# Reshaping a minibinder against a hemerythrin domain protein

The target is a hemerythrin domain-containing protein from Xanthomonadales, and the binder is a helical miniprotein of 79 residues.

Target sequence: MPAGRPRQIKYDPSLVASLEKDHRELVALFKEIGQCAKLDEYGDVPALLLSFKTRLEAHLIAENVRFYNYVENTLQDDAENAMLIRSFRREMNSIARGVVDFVKKYQVASFDARSRAEFMDDYSTVGGLLTQRIEREENSLYPLYQPH

Starting binder: MSARERLRETMREIAEEAAGYPEMEDFVSDIRSYLDGKLDELDKSQMRHLIFMIVMRKGEAQIDEELEEELEEINEELQ

Predicted starting complex, target first:
Amino acid sequence: MPAGRPRQIKYDPSLVASLEKDHRELVALFKEIGQCAKLDEYGDVPALLLSFKTRLEAHLIAENVRFYNYVENTLQDDAENAMLIRSFRREMNSIARGVVDFVKKYQVASFDARSRAEFMDDYSTVGGLLTQRIEREENSLYPLYQPH
Amino acid sequence: MSARERLRETMREIAEEAAGYPEMEDFVSDIRSYLDGKLDELDKSQMRHLIFMIVMRKGEAQIDEELEEELEEINEELQ
Repeated sequence: MPAGRPRQIKYDPSLVASLEKDHRELVALFKEIGQCAKLDEYGDVPALLLSFKTRLEAHLIAENVRFYNYVENTLQDDAENAMLIRSFRREMNSIARGVVDFVKKYQVASFDARSRAEFMDDYSTVGGLLTQRIEREENSLYPLYQPH
Repeated sequence: MSARERLRETMREIAEEAAGYPEMEDFVSDIRSYLDGKLDELDKSQMRHLIFMIVMRKGEAQIDEELEEELEEINEELQ
């Protein structure tokens, strides 16, 4: 640990920008998966799904450890924001499991006609959830990350 | 120390800390199952997924944030 201070989470002025950059890269990769499906190039889809899952999990680990832990600690005496943060974290965990399950389902898929139709339905649902989540994070949640 | 060795050490410390909370019995059992040799079989993607699952259980345990920081550092190394 670079700072010799007892158990005080440090504010990182670059964290939110880094998390927003992750969002741009995740969205771009998710769109690339959809483009492969639309071009009937399903041979590439499993590798892209693995890359997406890897980057999503890395993003969520960093967000939980660096963002949520800081904000929950600094706002613990503000009951309204504390409830908002915990509710948002619980919702995040639910969405994350759904996205990871989506990736696992199609990691080993044969992509016959039925599974391609199922994939596009699941892809659209996951895409909507991710987009809505990213908008809420950047507009409502990330602004709570402030120095103290 | 390798990423896998650091993960093993961190998981051991998490299991010790969580064992003080009866509601965490299943979590501790899962951790110990991986420590009993399964961790050696995981590739980088599987190790990241294990870290993800450990971190996503936040809110059920009073696990030391320093241990979670170590997990995140390992996560960064797996890329």

The binder lays its third and fourth helices across a helical face of the target. From helix 3, Phe52, Val55 and Met56 cover a largely nonpolar patch around target Leu60, Ile61, Val65 and Val100, while His49 hydrogen bonds to target Glu57. From helix 4, Asn75 rests against target Ala58 and Ile61, and Glu69, Glu72 and Glu76 form salt bridges with target Arg66.

All structures and outcomes here come from computation, with no experiment behind them. Each round mutates the reference, meaning the best binder so far, and is judged against it.

## Round 1: E72R and N75L

With E72R and N75L, the design is far less likely to bind, by the model, and both are dropped. Glu72 pairs with target Arg66 and Asn75 hydrogen bonds to the backbone of target Ala58, whereas the variant cannot be placed reliably. Repulsion between arginines is plausible, but either mutation could be responsible.

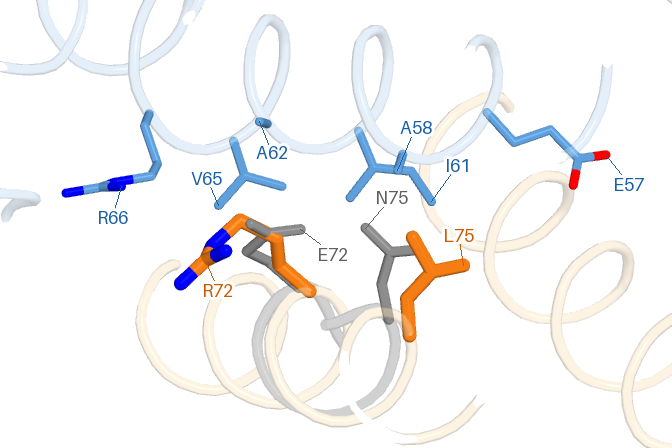
E72R and N75L near target Ala58, Ile61 and Arg66, with old side chains gray, new ones orange and target residues blue. These views use one predicted model apiece and draw its polar contacts as dashes; some don't hold up in repeat predictions, and the text doesn't count them.

## Round 2: S45K and R48K

The pair S45K and R48K lowers predicted affinity and is discarded. Arg48 lies across target Thr54, Glu57 and Ala58, but Lys48 only grazes the threonine, and position 45 stays marginal. Binder Ile51, Val55 and Asn75 also lose contacts, suggesting a looser fit overall.

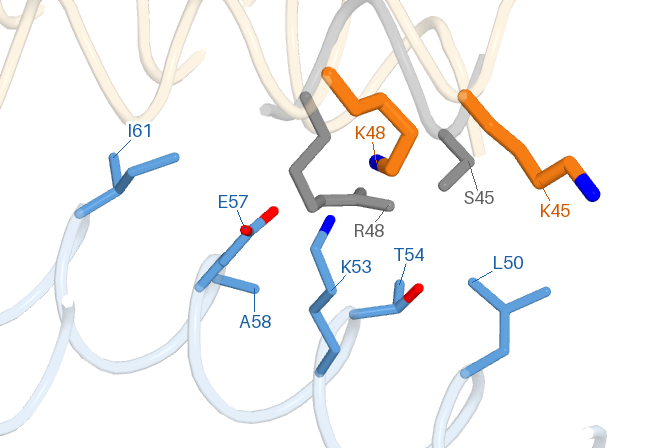
S45K and R48K beside target Leu50, Thr54 and Glu57.

## Round 3: N75F

N75F outperforms the starting design in silico and becomes the reference. The ring gives up the backbone hydrogen bond but stays against target Ala58 and Ile61 and reaches target Glu57. Covering more surface probably pays for that bond and for the contacts that binder Arg48 and Ile51 lose.

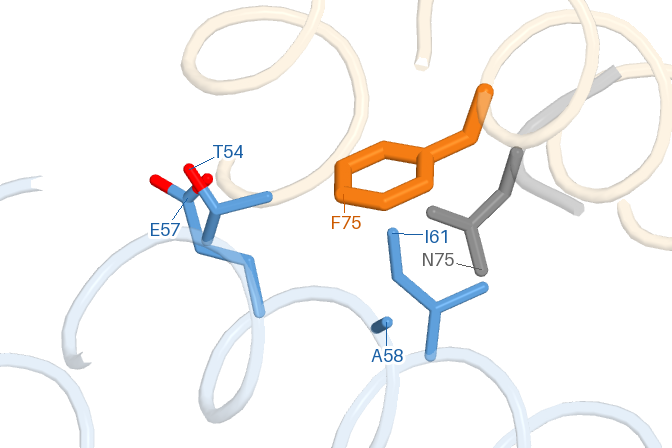
N75F with target Glu57, Ala58 and Ile61.

## Round 4: E69D

E69D is expected to give a weaker binder, so Glu69 stays. In the current reference, this glutamate forms a salt bridge with target Arg7 and leans on target Ile9. Aspartate, one carbon shorter, apparently cannot reach them and merely brushes target Val65.

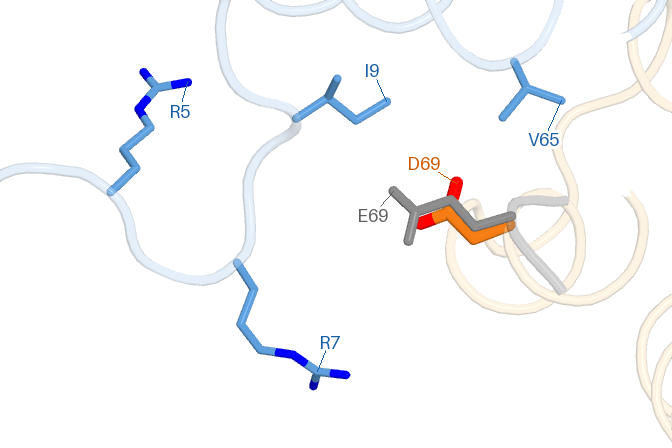
E69D near target Arg7, Ile9 and Val65.

## Round 5: S45E, R48L and E60D

Together, S45E, R48L and E60D raise predicted affinity, and all are carried forward. Glu45 settles against target Leu50, Leu48 only skims target Thr54 and Glu57, and Asp60 loses the glutamate's salt bridge to target Arg90. Elsewhere, binder Lys58 gains a hydrogen bond to target Asn69. No single mutation can be credited in this mixed exchange.

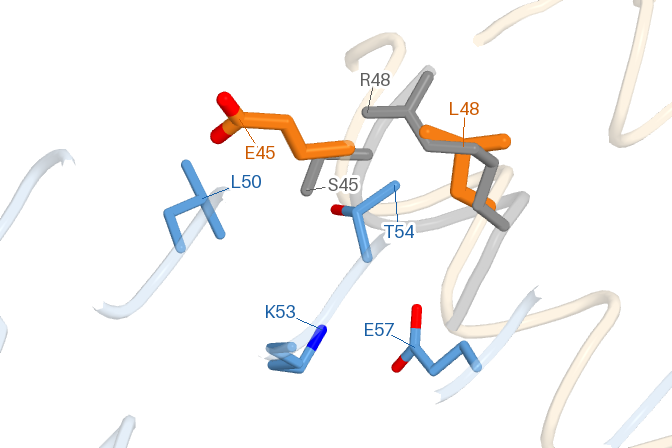
S45E and R48L alongside target Leu50, Lys53, Thr54 and Glu57.

## Round 6: I63S

I63S underperforms badly in silico and is not kept. Neither isoleucine nor serine at this loop position holds a lasting contact with the target, yet the binder docks differently. Direct contacts do not explain the loss, though the isoleucine may support the binder's own structure.

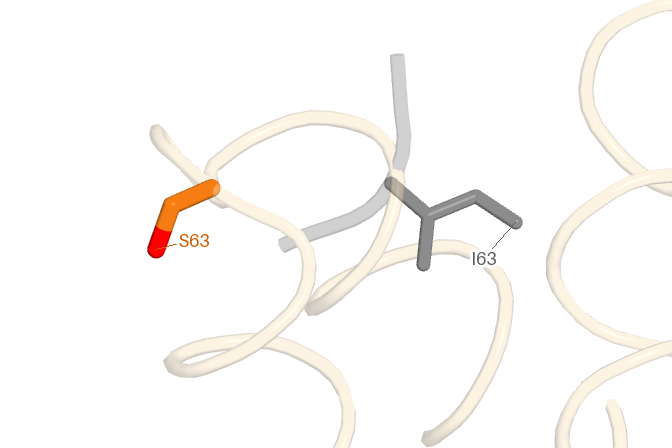
I63S, with the old binder laid onto the new pose.

## Round 7: L48R and E68D

Combining L48R with E68D makes the design more likely to bind, by the model, and this is the new reference. The restored Arg48 sits more fully on target Thr54, while Asp68 keeps the glutamate's contacts with target Val65 and Asn69. Binder Phe52 regains target Val100, and binder Asp60 now bonds with target Asn93 and Arg97, although Lys58 loses its hydrogen bond. The benefit may therefore be partly indirect.

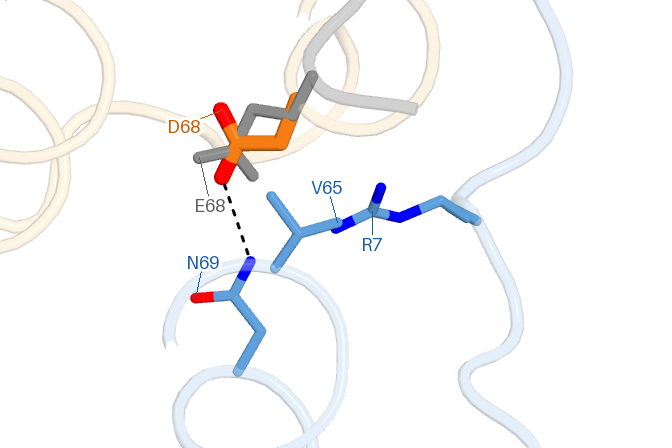
E68D among target Arg7, Val65 and Asn69.

## Round 8: I63S

Tried on the new reference, I63S gives much lower predicted affinity and is dropped. Ile63 still has no regular partner on the target, and this time the variant finds no convincing placement. That fits a structural role in the loop joining the two binding helices.

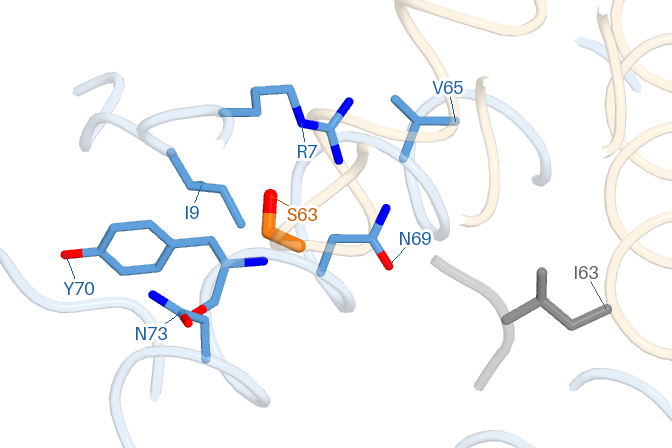
I63S laid onto the earlier design's pose, near target Arg7, Val65 and Asn69.

## Round 9: E45Y and M56S

The variant with E45Y and M56S is expected to be a much weaker binder and is set aside. Tyr45 still meets target Leu50 but loses the salt bridge Glu45 now makes with target Lys53. Ser56 hydrogen bonds to target Asn93 and Arg97 but abandons the methionine's contacts with target Leu60 and Asn64, and the binder shifts. Lost nonpolar packing is a likely cause, though the mutations are not separated.

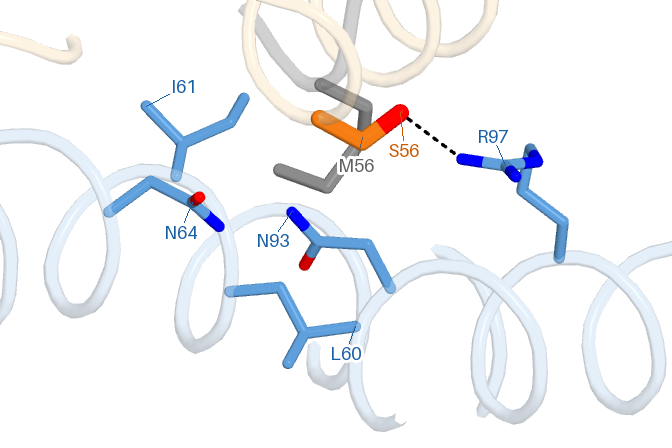
M56S with target Leu60, Asn64, Asn93 and Arg97.

## Round 10: K58M and D60E

K58M with D60E leaves predicted affinity about the same, and the reference stands. Position 58 engages the target with neither side chain. Glu60 keeps the salt bridge to target Arg97 but loses the hydrogen bonds to target Arg90 and Asn93, which seem dispensable here.

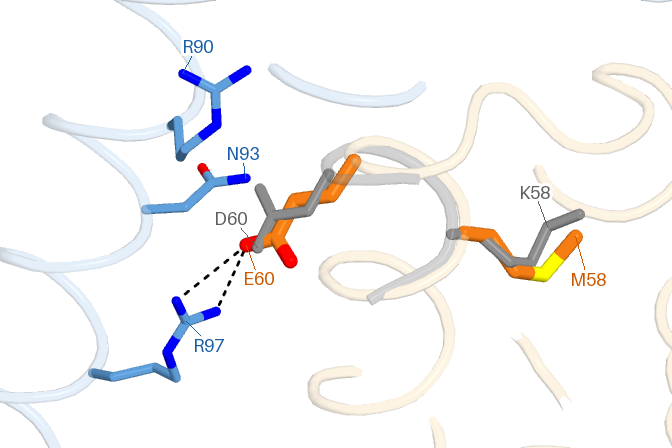
K58M and D60E, shown with target Arg90, Asn93 and Arg97.

## Round 11: A61V and I63S

A61V plus I63S makes binding far less likely, by the model, and neither is retained. Neither original residue has a stable target contact, and the variant has no dependable docking. Since I63S is so damaging alone, this says little about Val61.

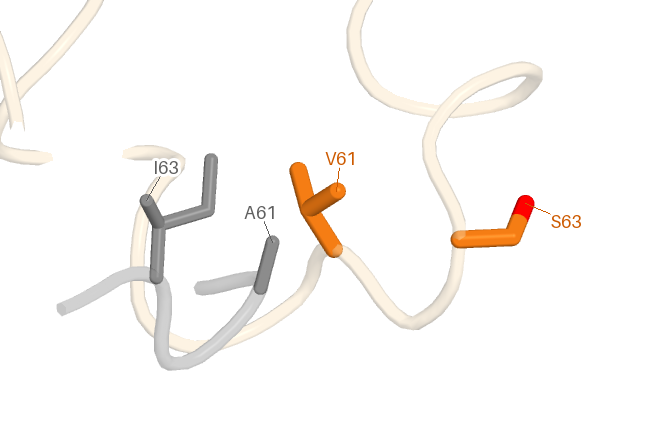
A61V and I63S, with no target residue close enough to draw.

## Round 12: M53E and E72L

M53E and E72L together perform on a par with the reference in silico and are not adopted. Glu53 makes a glancing new contact with target Arg97. Leu72 keeps against target Ile61 and Arg66 and adds target Val65, while binder Glu69 takes over the salt bridge to that arginine. This handover may hide the cost of removing the charge.

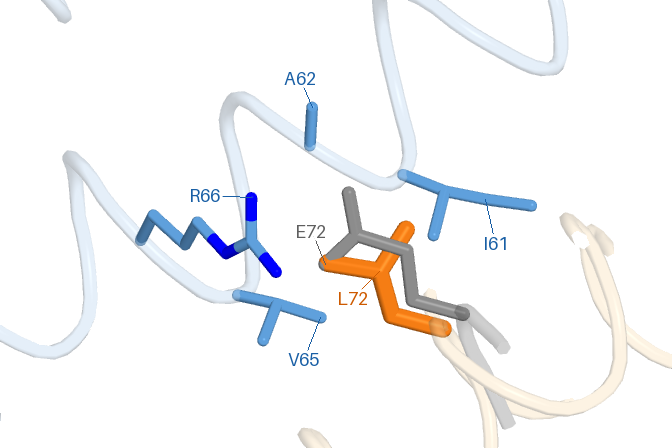
E72L against target Ile61, Val65 and Arg66.

## Round 13: Q62V

With Q62V, predicted affinity is lower, so Gln62 remains. The glutamine reaches from the loop to hydrogen bond with target Arg86, which a short nonpolar side chain cannot do. Binder Asp60 also loses its bonds to target Asn93 and Arg97, so the cost may extend beyond one contact.

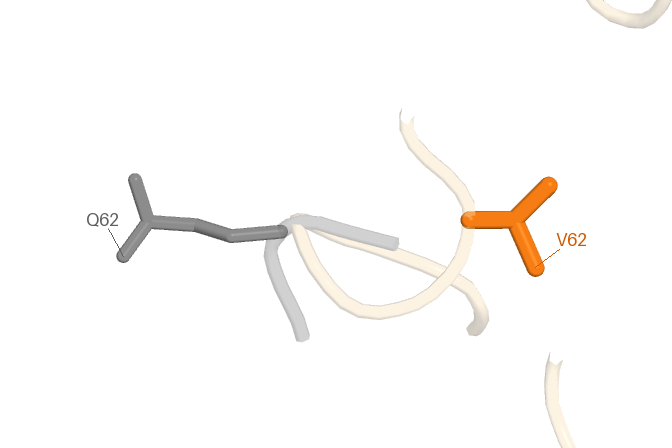
Q62V, with the old binder superimposed on the new pose.

## Round 14: F75Y

F75Y is expected to bind about as well as the reference, which keeps Phe75. Tyrosine preserves the ring's contacts with target Glu57, Ala58 and Ile61, and adds hydrogen bonds to that glutamate and the backbone of target Thr54. These may only repay the cost of taking the hydroxyl out of water.

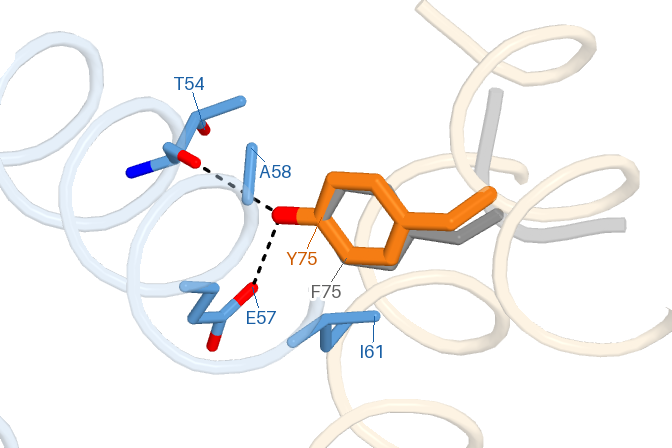
F75Y beside target Thr54, Glu57, Ala58 and Ile61.

## Round 15: D60E, E65P and F75H

The combination of D60E, E65P and F75H hardly changes predicted affinity and is not taken forward. Glu60 still pairs with target Arg97, and Pro65 keeps touching target Asn69 but loses the salt bridge to target Arg7. His75 holds target Ala58 and Ile61 without reaching target Glu57. A salt bridge gained between binder Glu76 and target Arg66 may offset the losses.

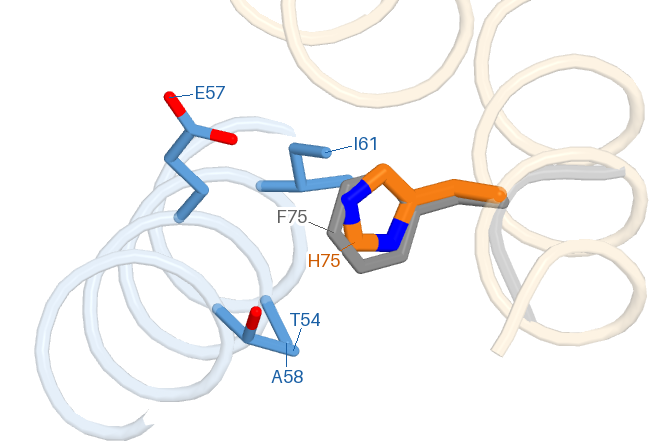
F75H near target Glu57, Ala58 and Ile61.

## Round 16: M53E, M56L and I63S

A design carrying M53E, M56L and I63S underperforms by a wide margin in silico and is discarded. Positions 53 and 63 remain without lasting contacts. Leu56 keeps target Asn93 but trades target Leu60 and Asn64 for Arg97, and the binder shifts. I63S could account for the loss alone, so leucine cannot be judged here.

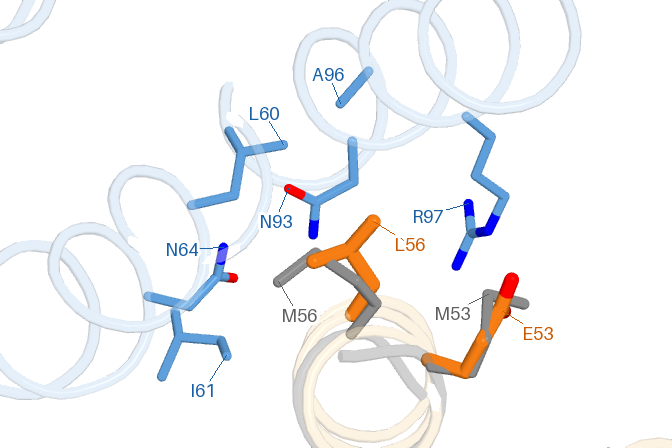
M53E and M56L with target Leu60, Asn64, Asn93 and Arg97.

## Round 17: F52Q

F52Q sharply lowers predicted affinity, and Phe52 is retained. Glutamine still meets target Glu57, Leu60 and Ile61 but no longer reaches target Val100. A polar amide is presumably a poor substitute for a broad ring on this hydrophobic patch.

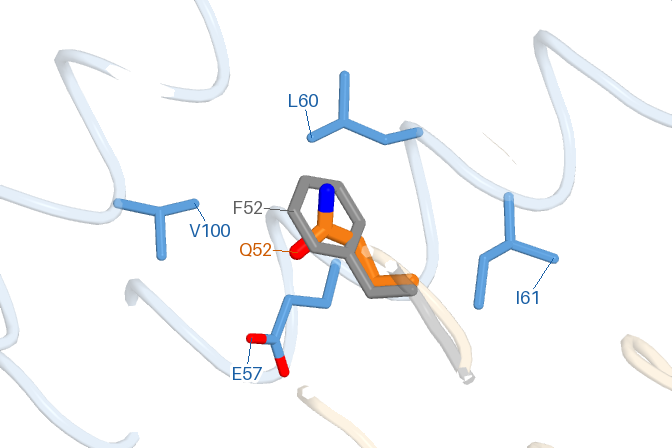
F52Q among target Glu57, Leu60, Ile61 and Val100.

## Round 18: F75R

After F75R, the design is much less likely to bind, by the model, and the reference is unchanged. Phe75 lies over target Glu57, Ala58 and Ile61, whereas the variant has no trustworthy placement. A flexible, charged side chain probably suits this mostly nonpolar spot poorly, despite the nearby glutamate.

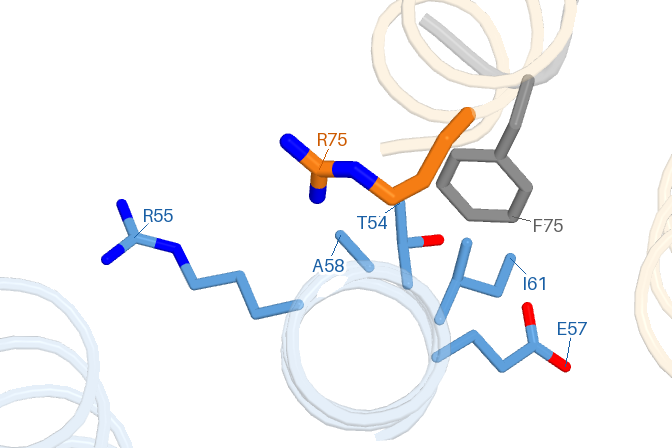
F75R laid onto the earlier design's pose, beside target Arg55, Glu57, Ala58 and Ile61.

## Round 19: F75L

F75L is expected to make a far weaker binder and is rejected. Leucine keeps target Ala58 and Ile61 but loses target Glu57, and binder Asp60 and Glu72 shed contacts too. Histidine makes the same local contacts and is tolerated alongside other mutations, so a flat ring seems to matter more than hydrophobicity alone.

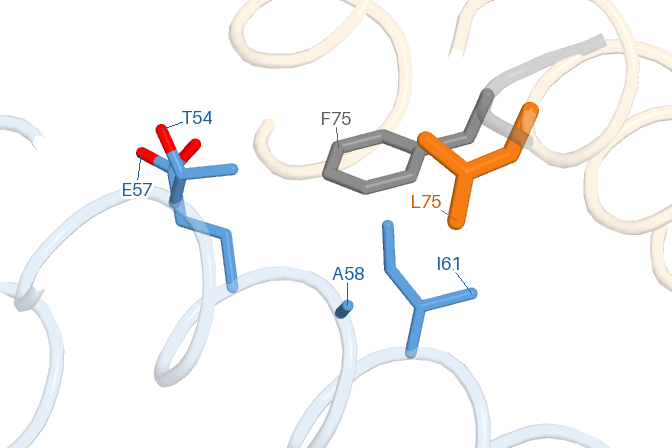
F75L with target Glu57, Ala58 and Ile61.

## The final design

The best design is the reference from round 7. It carries S45E, E60D, E68D and N75F, its interface is modelled with confidence, and it far outperforms the start in silico.

Final binder: MSARERLRETMREIAEEAAGYPEMEDFVSDIRSYLDGKLDELDKEQMRHLIFMIVMRKGDAQIDEELDEELEEIFEELQ

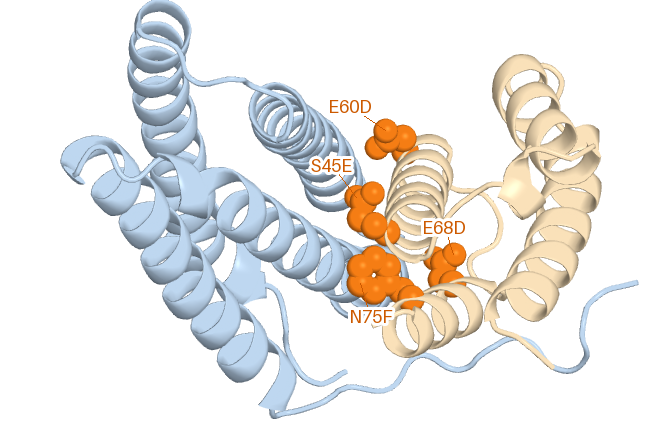
The whole final complex, with the target pale blue, the binder pale orange and side chains that differ from the start as orange spheres.

## What this target wants

The predictions favor two aromatic anchors around target Ile61. Binder Phe52 also covers target Leu60 and Val100, and position 75 lies over target Glu57 and Ala58, where phenylalanine and tyrosine do about equally well. Binder Val55 and Met56 complete this core, and the methionine is worth keeping, although it is never changed alone.

Around the rim, the favored design offers polar partners to the target's basic residues: Glu45 to target Lys53, an acid at position 60 to target Arg97, Gln62 to target Arg86, and a helix 4 acid to target Arg66. Several rim contacts can be traded at little predicted cost, but Gln62 fares better than valine, and Glu69 better than aspartate.

The predictions argue against glutamine at binder position 52, leucine or arginine at 75 and, less certainly, a positive charge facing target Arg66. They also consistently favor Ile63 over serine, probably because it helps hold the binding helices in place without itself gripping the target.